Substitutions in a nanobody directed at a colicin D immunity domain

The target was a colicin D immunity protein domain-containing protein from Aneurinibacillus.

Target sequence, possibly one domain of the protein: MNEEMKKLIQKYLNNEIDIESFSYDFPSLVYDWKHDDVPEEIVDAVGDISEACCNYEPNDDIRAEDEMYLNEKQVRKITEEKYNLILNLGKK

Starting nanobody, numbered sequentially rather than by an antibody scheme: EVQLVESGGGLVQAGGSLRLSCAASGSIYIIYRMGWYRQAPGKQRVVVASISMFGGTYYSNSVKGRFTISRDNAKNTVYLQMNSLKPEDTAVYYCWLKDAYFNHYWGQGTQVTVSS

Here is the predicted structure of the unmutated complex.
Amino acid sequence: MNEEMKKLIQKYLNNEIDIESFSYDFPSLVYDWKHDDVPEEIVDAVGDISEACCNYEPNDDIRAEDEMYLNEKQVRKITEEKYNLILNLGKK
Amino acid sequence: EVQLVESGGGLVQAGGSLRLSCAASGSIYIIYRMGWYRQAPGKQRVVVASISMFGGTYYSNSVKGRFTISRDNAKNTVYLQMNSLKPEDTAVYYCWLKDAYFNHYWGQGTQVTVSS
């Protein structure tokens, strides 16, 4: 995960940006990301965060129609869990 | 203006296969998910399958293992390979997409009829 991605996740988790900004910007960073030399477990964790962004749906009525949609709390929880996983994988 | 055009529906015997295609055109923002919903007579429209811009798939339980969704991001096109079709799969199938700004767009629908 590059520094730009890390900074964006931190801003979101620290409430410096909202879910709408995060869910727009993070997938764009991931789509252009060159990760040939990145461990697969990190690539997968980053991918899980970007998938959660793509599944975010703010309209309660629309979200209720399909279990694939996520609310903001679910996106935040996934982002926290996967970001912590990435940090732990970087430890000795 | 966004338009979704479905093709590939028709009449097929139980156990058969069909392949649906849907192309999105117009002033499209980044498409986060594309997929298919279906509506049987007298029932609500329900999700069948969808796929994200990263290739993540979702399938309803009724179609898992029988249907395969795929996507060509360069062509803004989604495909649904439907195998082992059952009479219960008879419905109007609607192409659908969701973009990065939470807009939802729907096709006009294509009829799939599975006879016994």
């Amino acid at each position: 995960m590059n520094e730009e991605m890390k900074k964006l996740i931190q801003k979101y988790l620290n409430n410096e940006i909202d879910i709408e900004s995060f869910s727009y910007d993070f997938p764009s960073l991931v789509y252009d990301w060159k990760h040939d030399d990145v461990p697969e477990e990190i690539v997968d964790a980053v991918g899980d965060i970007s998938e959660a962004c793509c599944n975010y749906e703010p309209n309660d009525d629309i979200r209720a129609e399909d279990e694939m949609y996520l609310n903001e709390k679910q996106v935040r929880k996934i982002t926290e869990e996967k970001y912590n996983l990435i940090l732990n994988l970087g430890k000795k | 203006e966004v338009q979704l055009v479905e093709s590939g529906g028709g009449l097929v015997q139980a156990g058969g296969s069909l392949r649906l295609s849907c192309a999105a055109s117009g002033s499209i923002y980044i498409i986060y998910r594309m997929g298919w919903y279906r509506q049987a007579p007298g029932k609500q429209r329900v999700v069948v399958a969808s796929i994200s811009m990263f290739g993540g798939t979702y399938y309803s339980n009724s179609v898992k293992g029988r249907f395969t969704i795929s996507r060509d991001n360069a062509k803004n096109t989604v495909y649904l390979q439907m195998n082992s079709l059952k009479p219960e799969d008879t419905a109007v199938y609607y192409c659908w997409l969701k973009d990065a700004y939470f807009n939802h767009y729907w096709g006009q629908g294509t009829q799939v009829t599975v006879s016994s």

All structures and binding effects described here were predicted by computation, and none was measured.

The first variant changed Y to E at position 58 of the binder, a CDR2 site whose ring rested on target M68. Predicted binding was essentially unchanged, and the starting design remained the incumbent, the best design so far. The glutamate only grazed M68, and binder S50 lost its contact with that residue, suggesting that this packing contributed little.

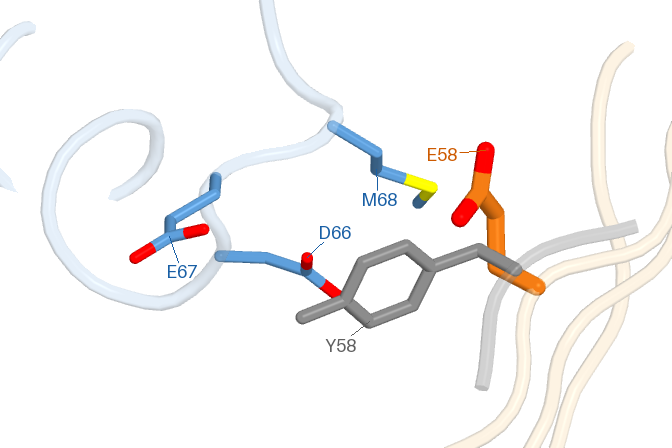
Y to E at position 58, with the old side chain in gray, the new one in orange and target D66, E67 and M68 in blue. Throughout, dashed lines are the polar contacts of just the one model drawn; some don't hold up in repeat predictions, and the text doesn't count them.

Next, S to A at position 52 was paired with Y to F at position 58. The serine had hydrogen-bonded to target E51, while the tyrosine lay against target M68. The variant ranked far worse and could not be placed reliably on the target. Each substitution removed a hydroxyl, but since position 58 had tolerated glutamate, the serine's was the likelier loss to matter, although it was not tested alone.

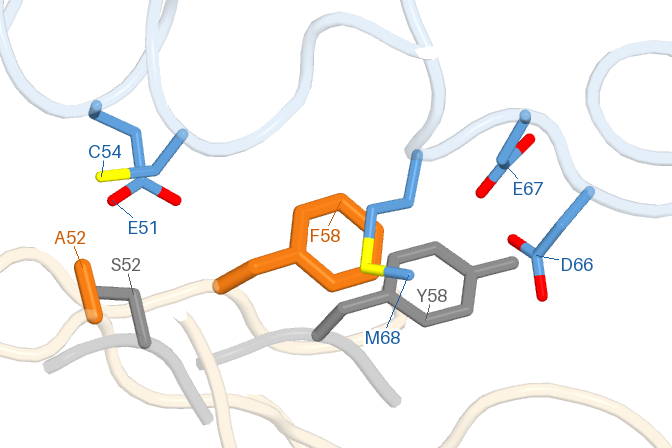
S to A at position 52 and Y to F at position 58, near target E51 and M68.

In CDR1, Y to L at position 32 replaced a residue that hydrogen-bonded to the backbone of target S23 and Y24 and leaned on target P27 and C54. The modelled interaction became much weaker. Leucine still met P27 and C54, and other binder residues gained some packing, but the hydrogen bonds were gone. Nonpolar contact apparently could not replace a ring holding a hydroxyl against the target backbone.

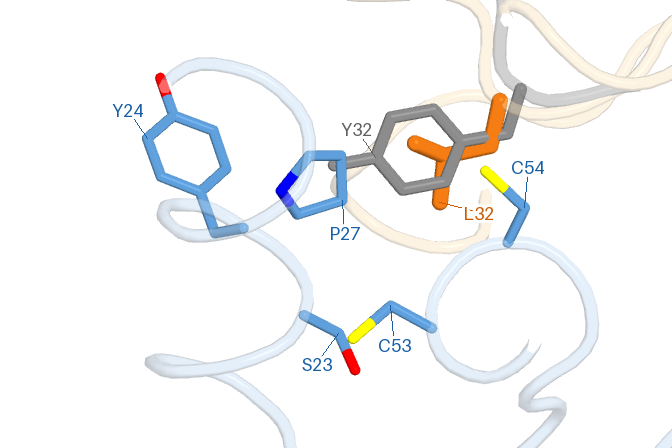
Y to L at position 32, with target S23, Y24, P27 and C54.

In CDR3, F to I at position 102 removed a ring that touched target E20, Y56 and P58. The substitution was predicted to be neutral and was not kept. Isoleucine retained Y56 and P58 but lost E20, while binder Y101 gained a hydrogen bond to target Y24. The ring therefore seemed dispensable.

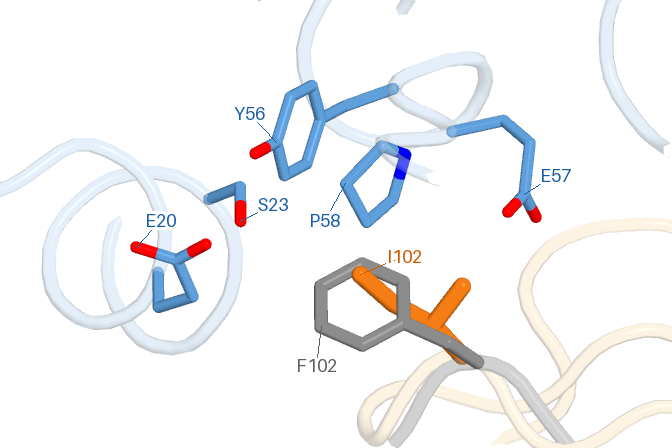
F to I at position 102, beside target E20, Y56 and P58.

F to A at position 102 cut the same side chain back to a methyl group. Predicted binding stayed about the same, leaving the incumbent in place. Alanine reached only target P58, which implied that the phenylalanine's contacts with E20 and Y56 had added little.

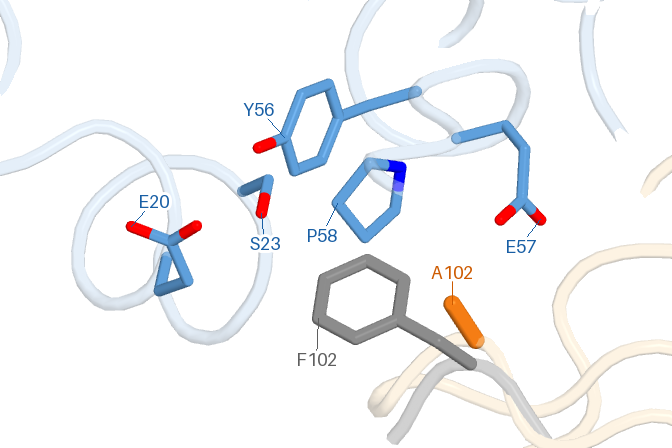
F to A at position 102, beside target E20, Y56 and P58.

The following variant combined I to M at position 30, where isoleucine had only brushed target S28, with F to Y at position 102, the site facing target E20, Y56 and P58. It ranked better and became the incumbent, carrying both substitutions forward. Binder M30 remained at the margin of S28, whereas Y102 kept the ring's contacts and added a hydrogen bond to target S23. That bond was a plausible source of the gain, but the two effects were not separated.

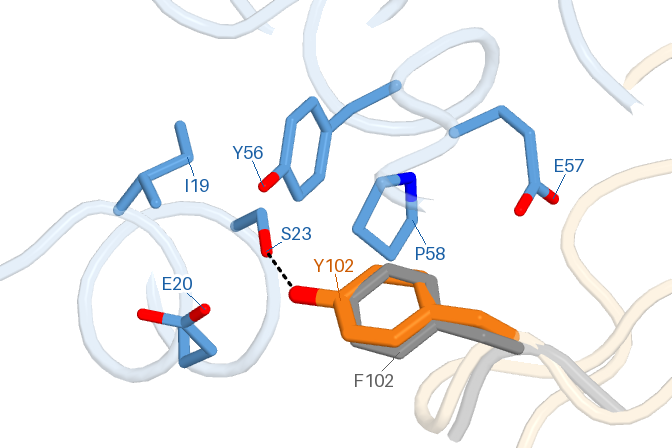
F to Y at position 102, among target E20, S23, Y56 and P58.

Y to I at position 32 was then tried with Y to E at position 58. Binder Y32 had held the backbone of target S23 and Y24, and in this incumbent Y58 hydrogen-bonded to target E67 and touched both E67 and M68. Predicted binding was greatly reduced, and no dependable arrangement of the complex emerged. The earlier single substitutions pointed to position 32, where isoleucine, like leucine, offered no hydroxyl.

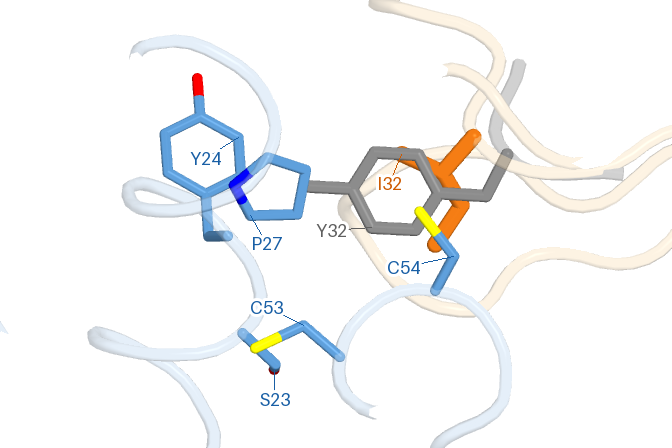
Y to I at position 32, with target S23, Y24, P27 and C54.

Y to R at position 32 put a charged hydrogen-bond donor where tyrosine had spanned target S23, Y24, P27 and C54. This was predicted to be strongly deleterious. The binding geometry was too uncertain to interpret, but a flexible cation probably could not reproduce the tyrosine's combination of flat packing surface and rigidly placed hydroxyl.

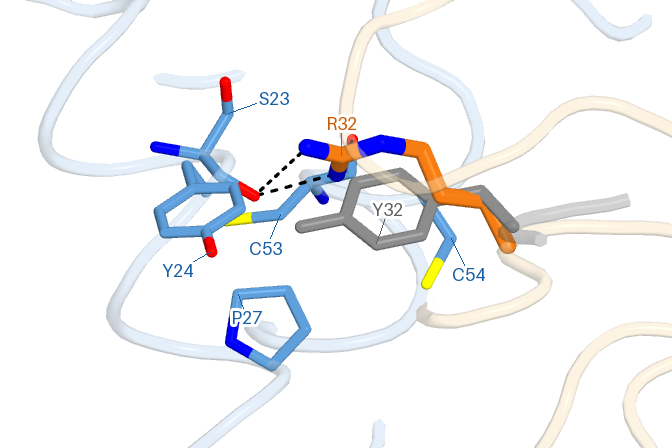
Y to R at position 32, with target S23, Y24, P27 and C54.

Another variant joined F to H at position 54 with H to W at position 104. The phenylalanine had nestled among target P27, V30, Y31, S50 and C54; the histidine had hydrogen-bonded to target E57 and contacted I62 and Y69. The pair ranked far worse, with no trustworthy model of the complex. Either a polar ring in a largely nonpolar patch or excess bulk at position 104 could have been responsible.

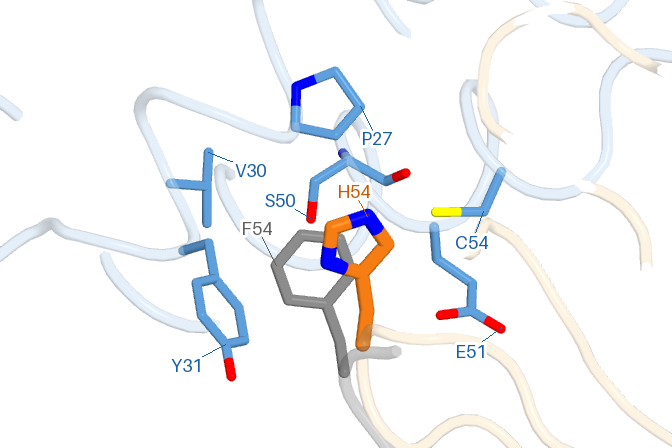
F to H at position 54, overlaid on the earlier design's pose near target P27, V30, Y31 and C54.

R to L at position 33 came together with K to Y at position 98. The arginine had formed a salt bridge with target E51 and a hydrogen bond with N55, while the lysine bonded to the backbone of target C54 and Y56 and lay along Y69. The substitutions were predicted to destabilize the complex severely, and new contacts could not be assigned with confidence. Lysine's amino group suits backbone carbonyls, so its loss may have been costly, though leucine could also have contributed.

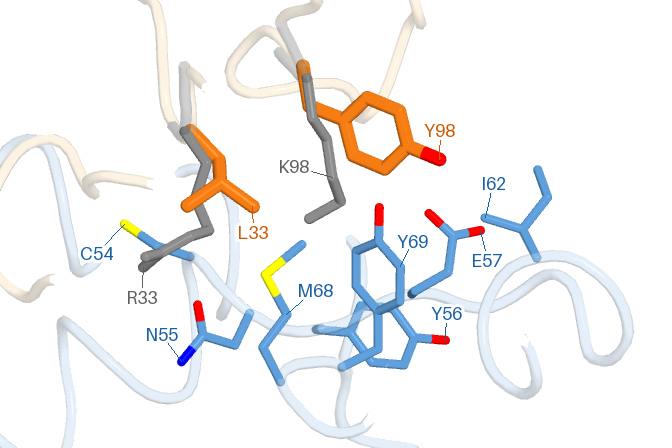
R to L at position 33 and K to Y at position 98, overlaid on the earlier pose with target C54, N55, Y56 and Y69.

A to L at position 100 enlarged a small residue that sat against target Y24. The modelled interaction weakened sharply. Leucine still touched Y24, and binder Y37 even gained a hydrogen bond to target Y69, so the contacts did not explain the result. The larger side chain may have strained CDR3.

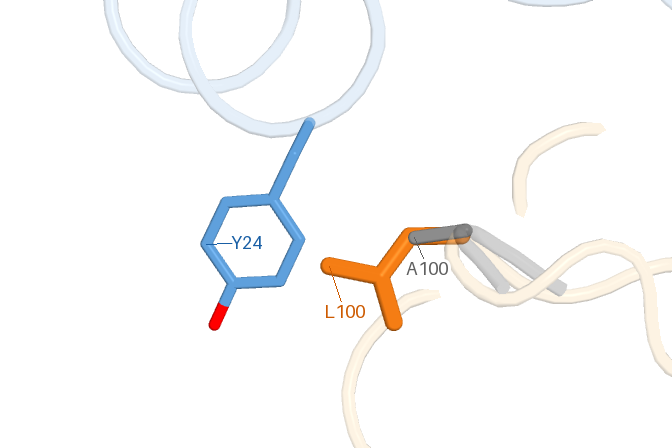
A to L at position 100, next to target Y24.

F to D at position 54 introduced a carboxylate where the ring had met target P27, V30, Y31, S50 and C54. On its own, this substitution greatly reduced predicted binding and left the nanobody's placement unresolved. Aspartate was probably too short to fill the patch, and its charge would be expensive to bury, especially near target E51.

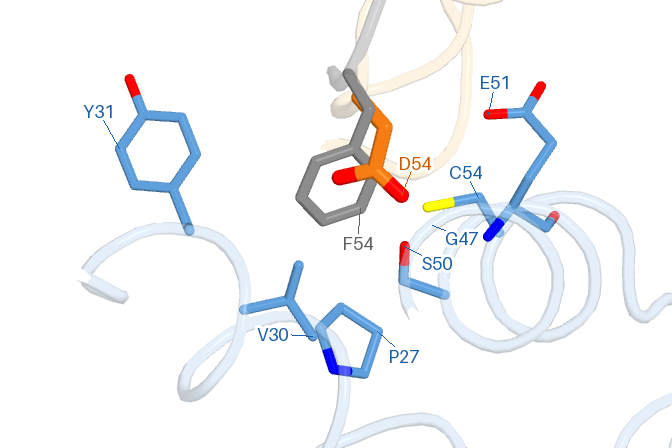
F to D at position 54, overlaid on the earlier pose with target P27, V30, Y31, S50 and E51.

At the base of CDR3, W to L at position 96 shrank a side chain that abutted target M68. The variant ranked far below the incumbent and yielded no convincing bound structure. The broad indole may have been needed to cover the methionine, to support the loop, or both.

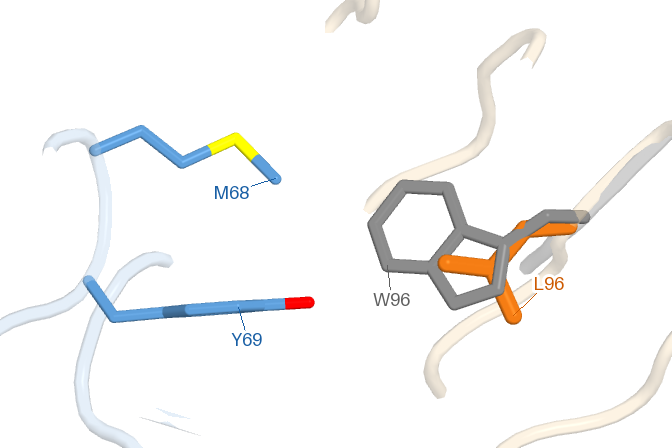
W to L at position 96, overlaid on the earlier pose with target M68 and Y69.

F to Y at position 54 added a hydroxyl to the ring in the patch around target V30, while Y to N at position 58 shortened the residue contacting target E67 and M68. Together they were predicted to be highly deleterious. Binder Y54 hydrogen-bonded to target S50 and the P27 backbone but lost V30, and N58 kept only M68. Elsewhere, binder K98 gained a salt bridge to target E57 but left Y69, and binder W96 parted from M68. The new polar bonds apparently failed to compensate for disturbed packing, though neither substitution was isolated.

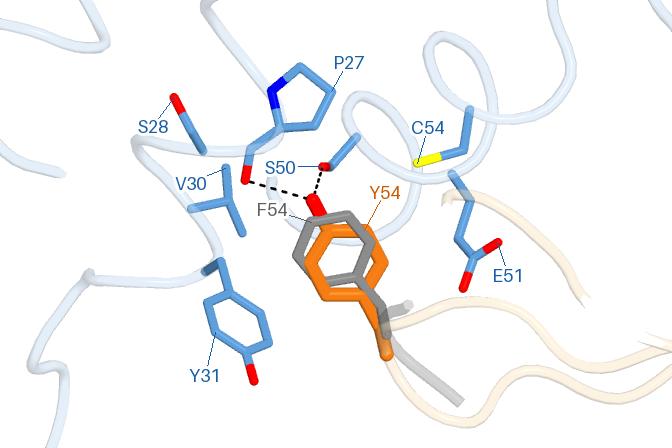
F to Y at position 54, among target P27, V30, Y31, S50 and C54.

R to M at position 33 exchanged the partner of target E51 and N55 for an uncharged, flexible side chain. Predicted binding improved, and this variant became the incumbent. Methionine settled against target C54, N55 and M68, while E51 found a hydrogen bond with the backbone of binder G56. Binder Y29 also reached target Y24, and binder V47 reached M68. Close packing seemed to be worth more here than a salt bridge, whose partners must shed water to pair. The earlier variant with leucine at this site may thus have suffered from that residue's branched shape or from losing K98.

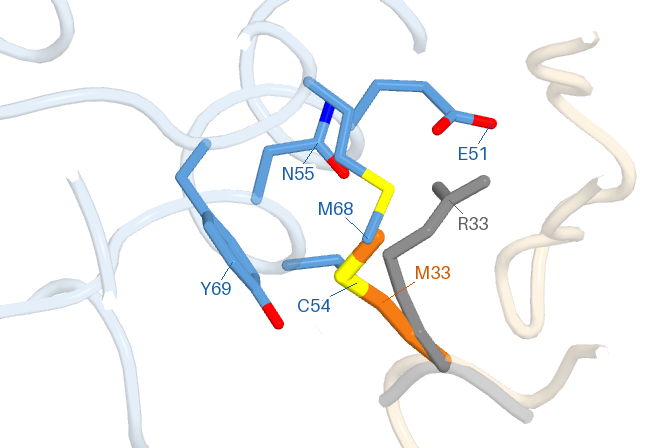
R to M at position 33, with target E51, C54, N55 and M68.

S to K at position 52 was combined with F to M at position 54, altering both the serine bonded to target E51 and the ring lying between target P27 and C54. The modelled interaction was far weaker. Lysine touched target E51 and N55 without forming a salt bridge, and methionine retained only V30 and Y31. Binder M33 also lost C54 and N55, and Y29 lost target Y24. Crowding by lysine and poorer filling of the phenylalanine's patch were both plausible causes.

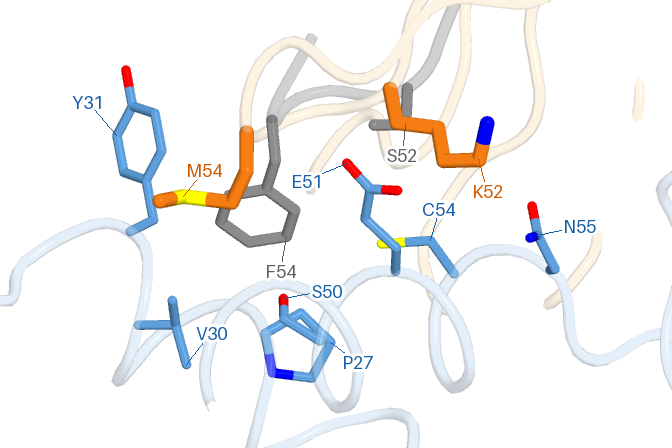
S to K at position 52 and F to M at position 54, near target V30, Y31, E51 and N55.

Y to R at position 101 replaced a tyrosine that both rested on and hydrogen-bonded to target Y24. The substitution was predicted to be beneficial and was retained. Arginine stayed against Y24 without the hydrogen bond, and binder M30 gained contact with target Y31. A positive charge may have suited this acidic target, but no salt bridge appeared, so the reason remained uncertain.

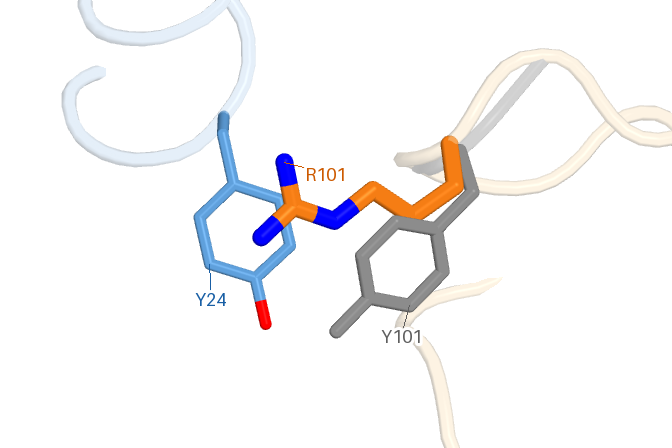
Y to R at position 101, next to target Y24.

That variant was the best overall and ranked far better than the starting design, with a confidently predicted interface. It carried I to M at position 30, R to M at position 33, Y to R at position 101 and F to Y at position 102.

Final sequence: EVQLVESGGGLVQAGGSLRLSCAASGSIYMIYMMGWYRQAPGKQRVVVASISMFGGTYYSNSVKGRFTISRDNAKNTVYLQMNSLKPEDTAVYYCWLKDARYNHYWGQGTQVTVSS

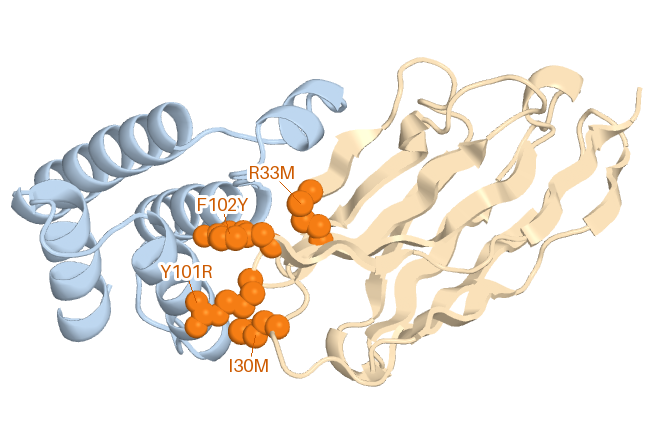
The whole final complex, with the target in pale blue, the binder in pale orange and the side chains that differ from the start as orange spheres.

Taken together, the predictions favored a binder built around three aromatic residues: Y32, bonding to the backbone of target S23 and Y24; F54, filling the patch formed by target P27, V30, Y31, S50 and C54; and W96, lying against target M68 and Y69. They preferred small alanine to leucine at position 100 and flexible, nonpolar methionine to arginine at position 33. Keeping the hydrogen-bonding binder residues S52, K98 and H104 also appeared advisable, although each was changed only alongside another substitution.

Binder positions 58, 101 and 102 offered more freedom. The predictions favored arginine at 101 and, in company with M30, a tyrosine at 102 able to reach target S23. They disfavored aliphatic or positively charged replacements at 32, a smaller residue at 96, added bulk at 100 and every variant that gave up F54, even one that gained hydrogen bonds in exchange.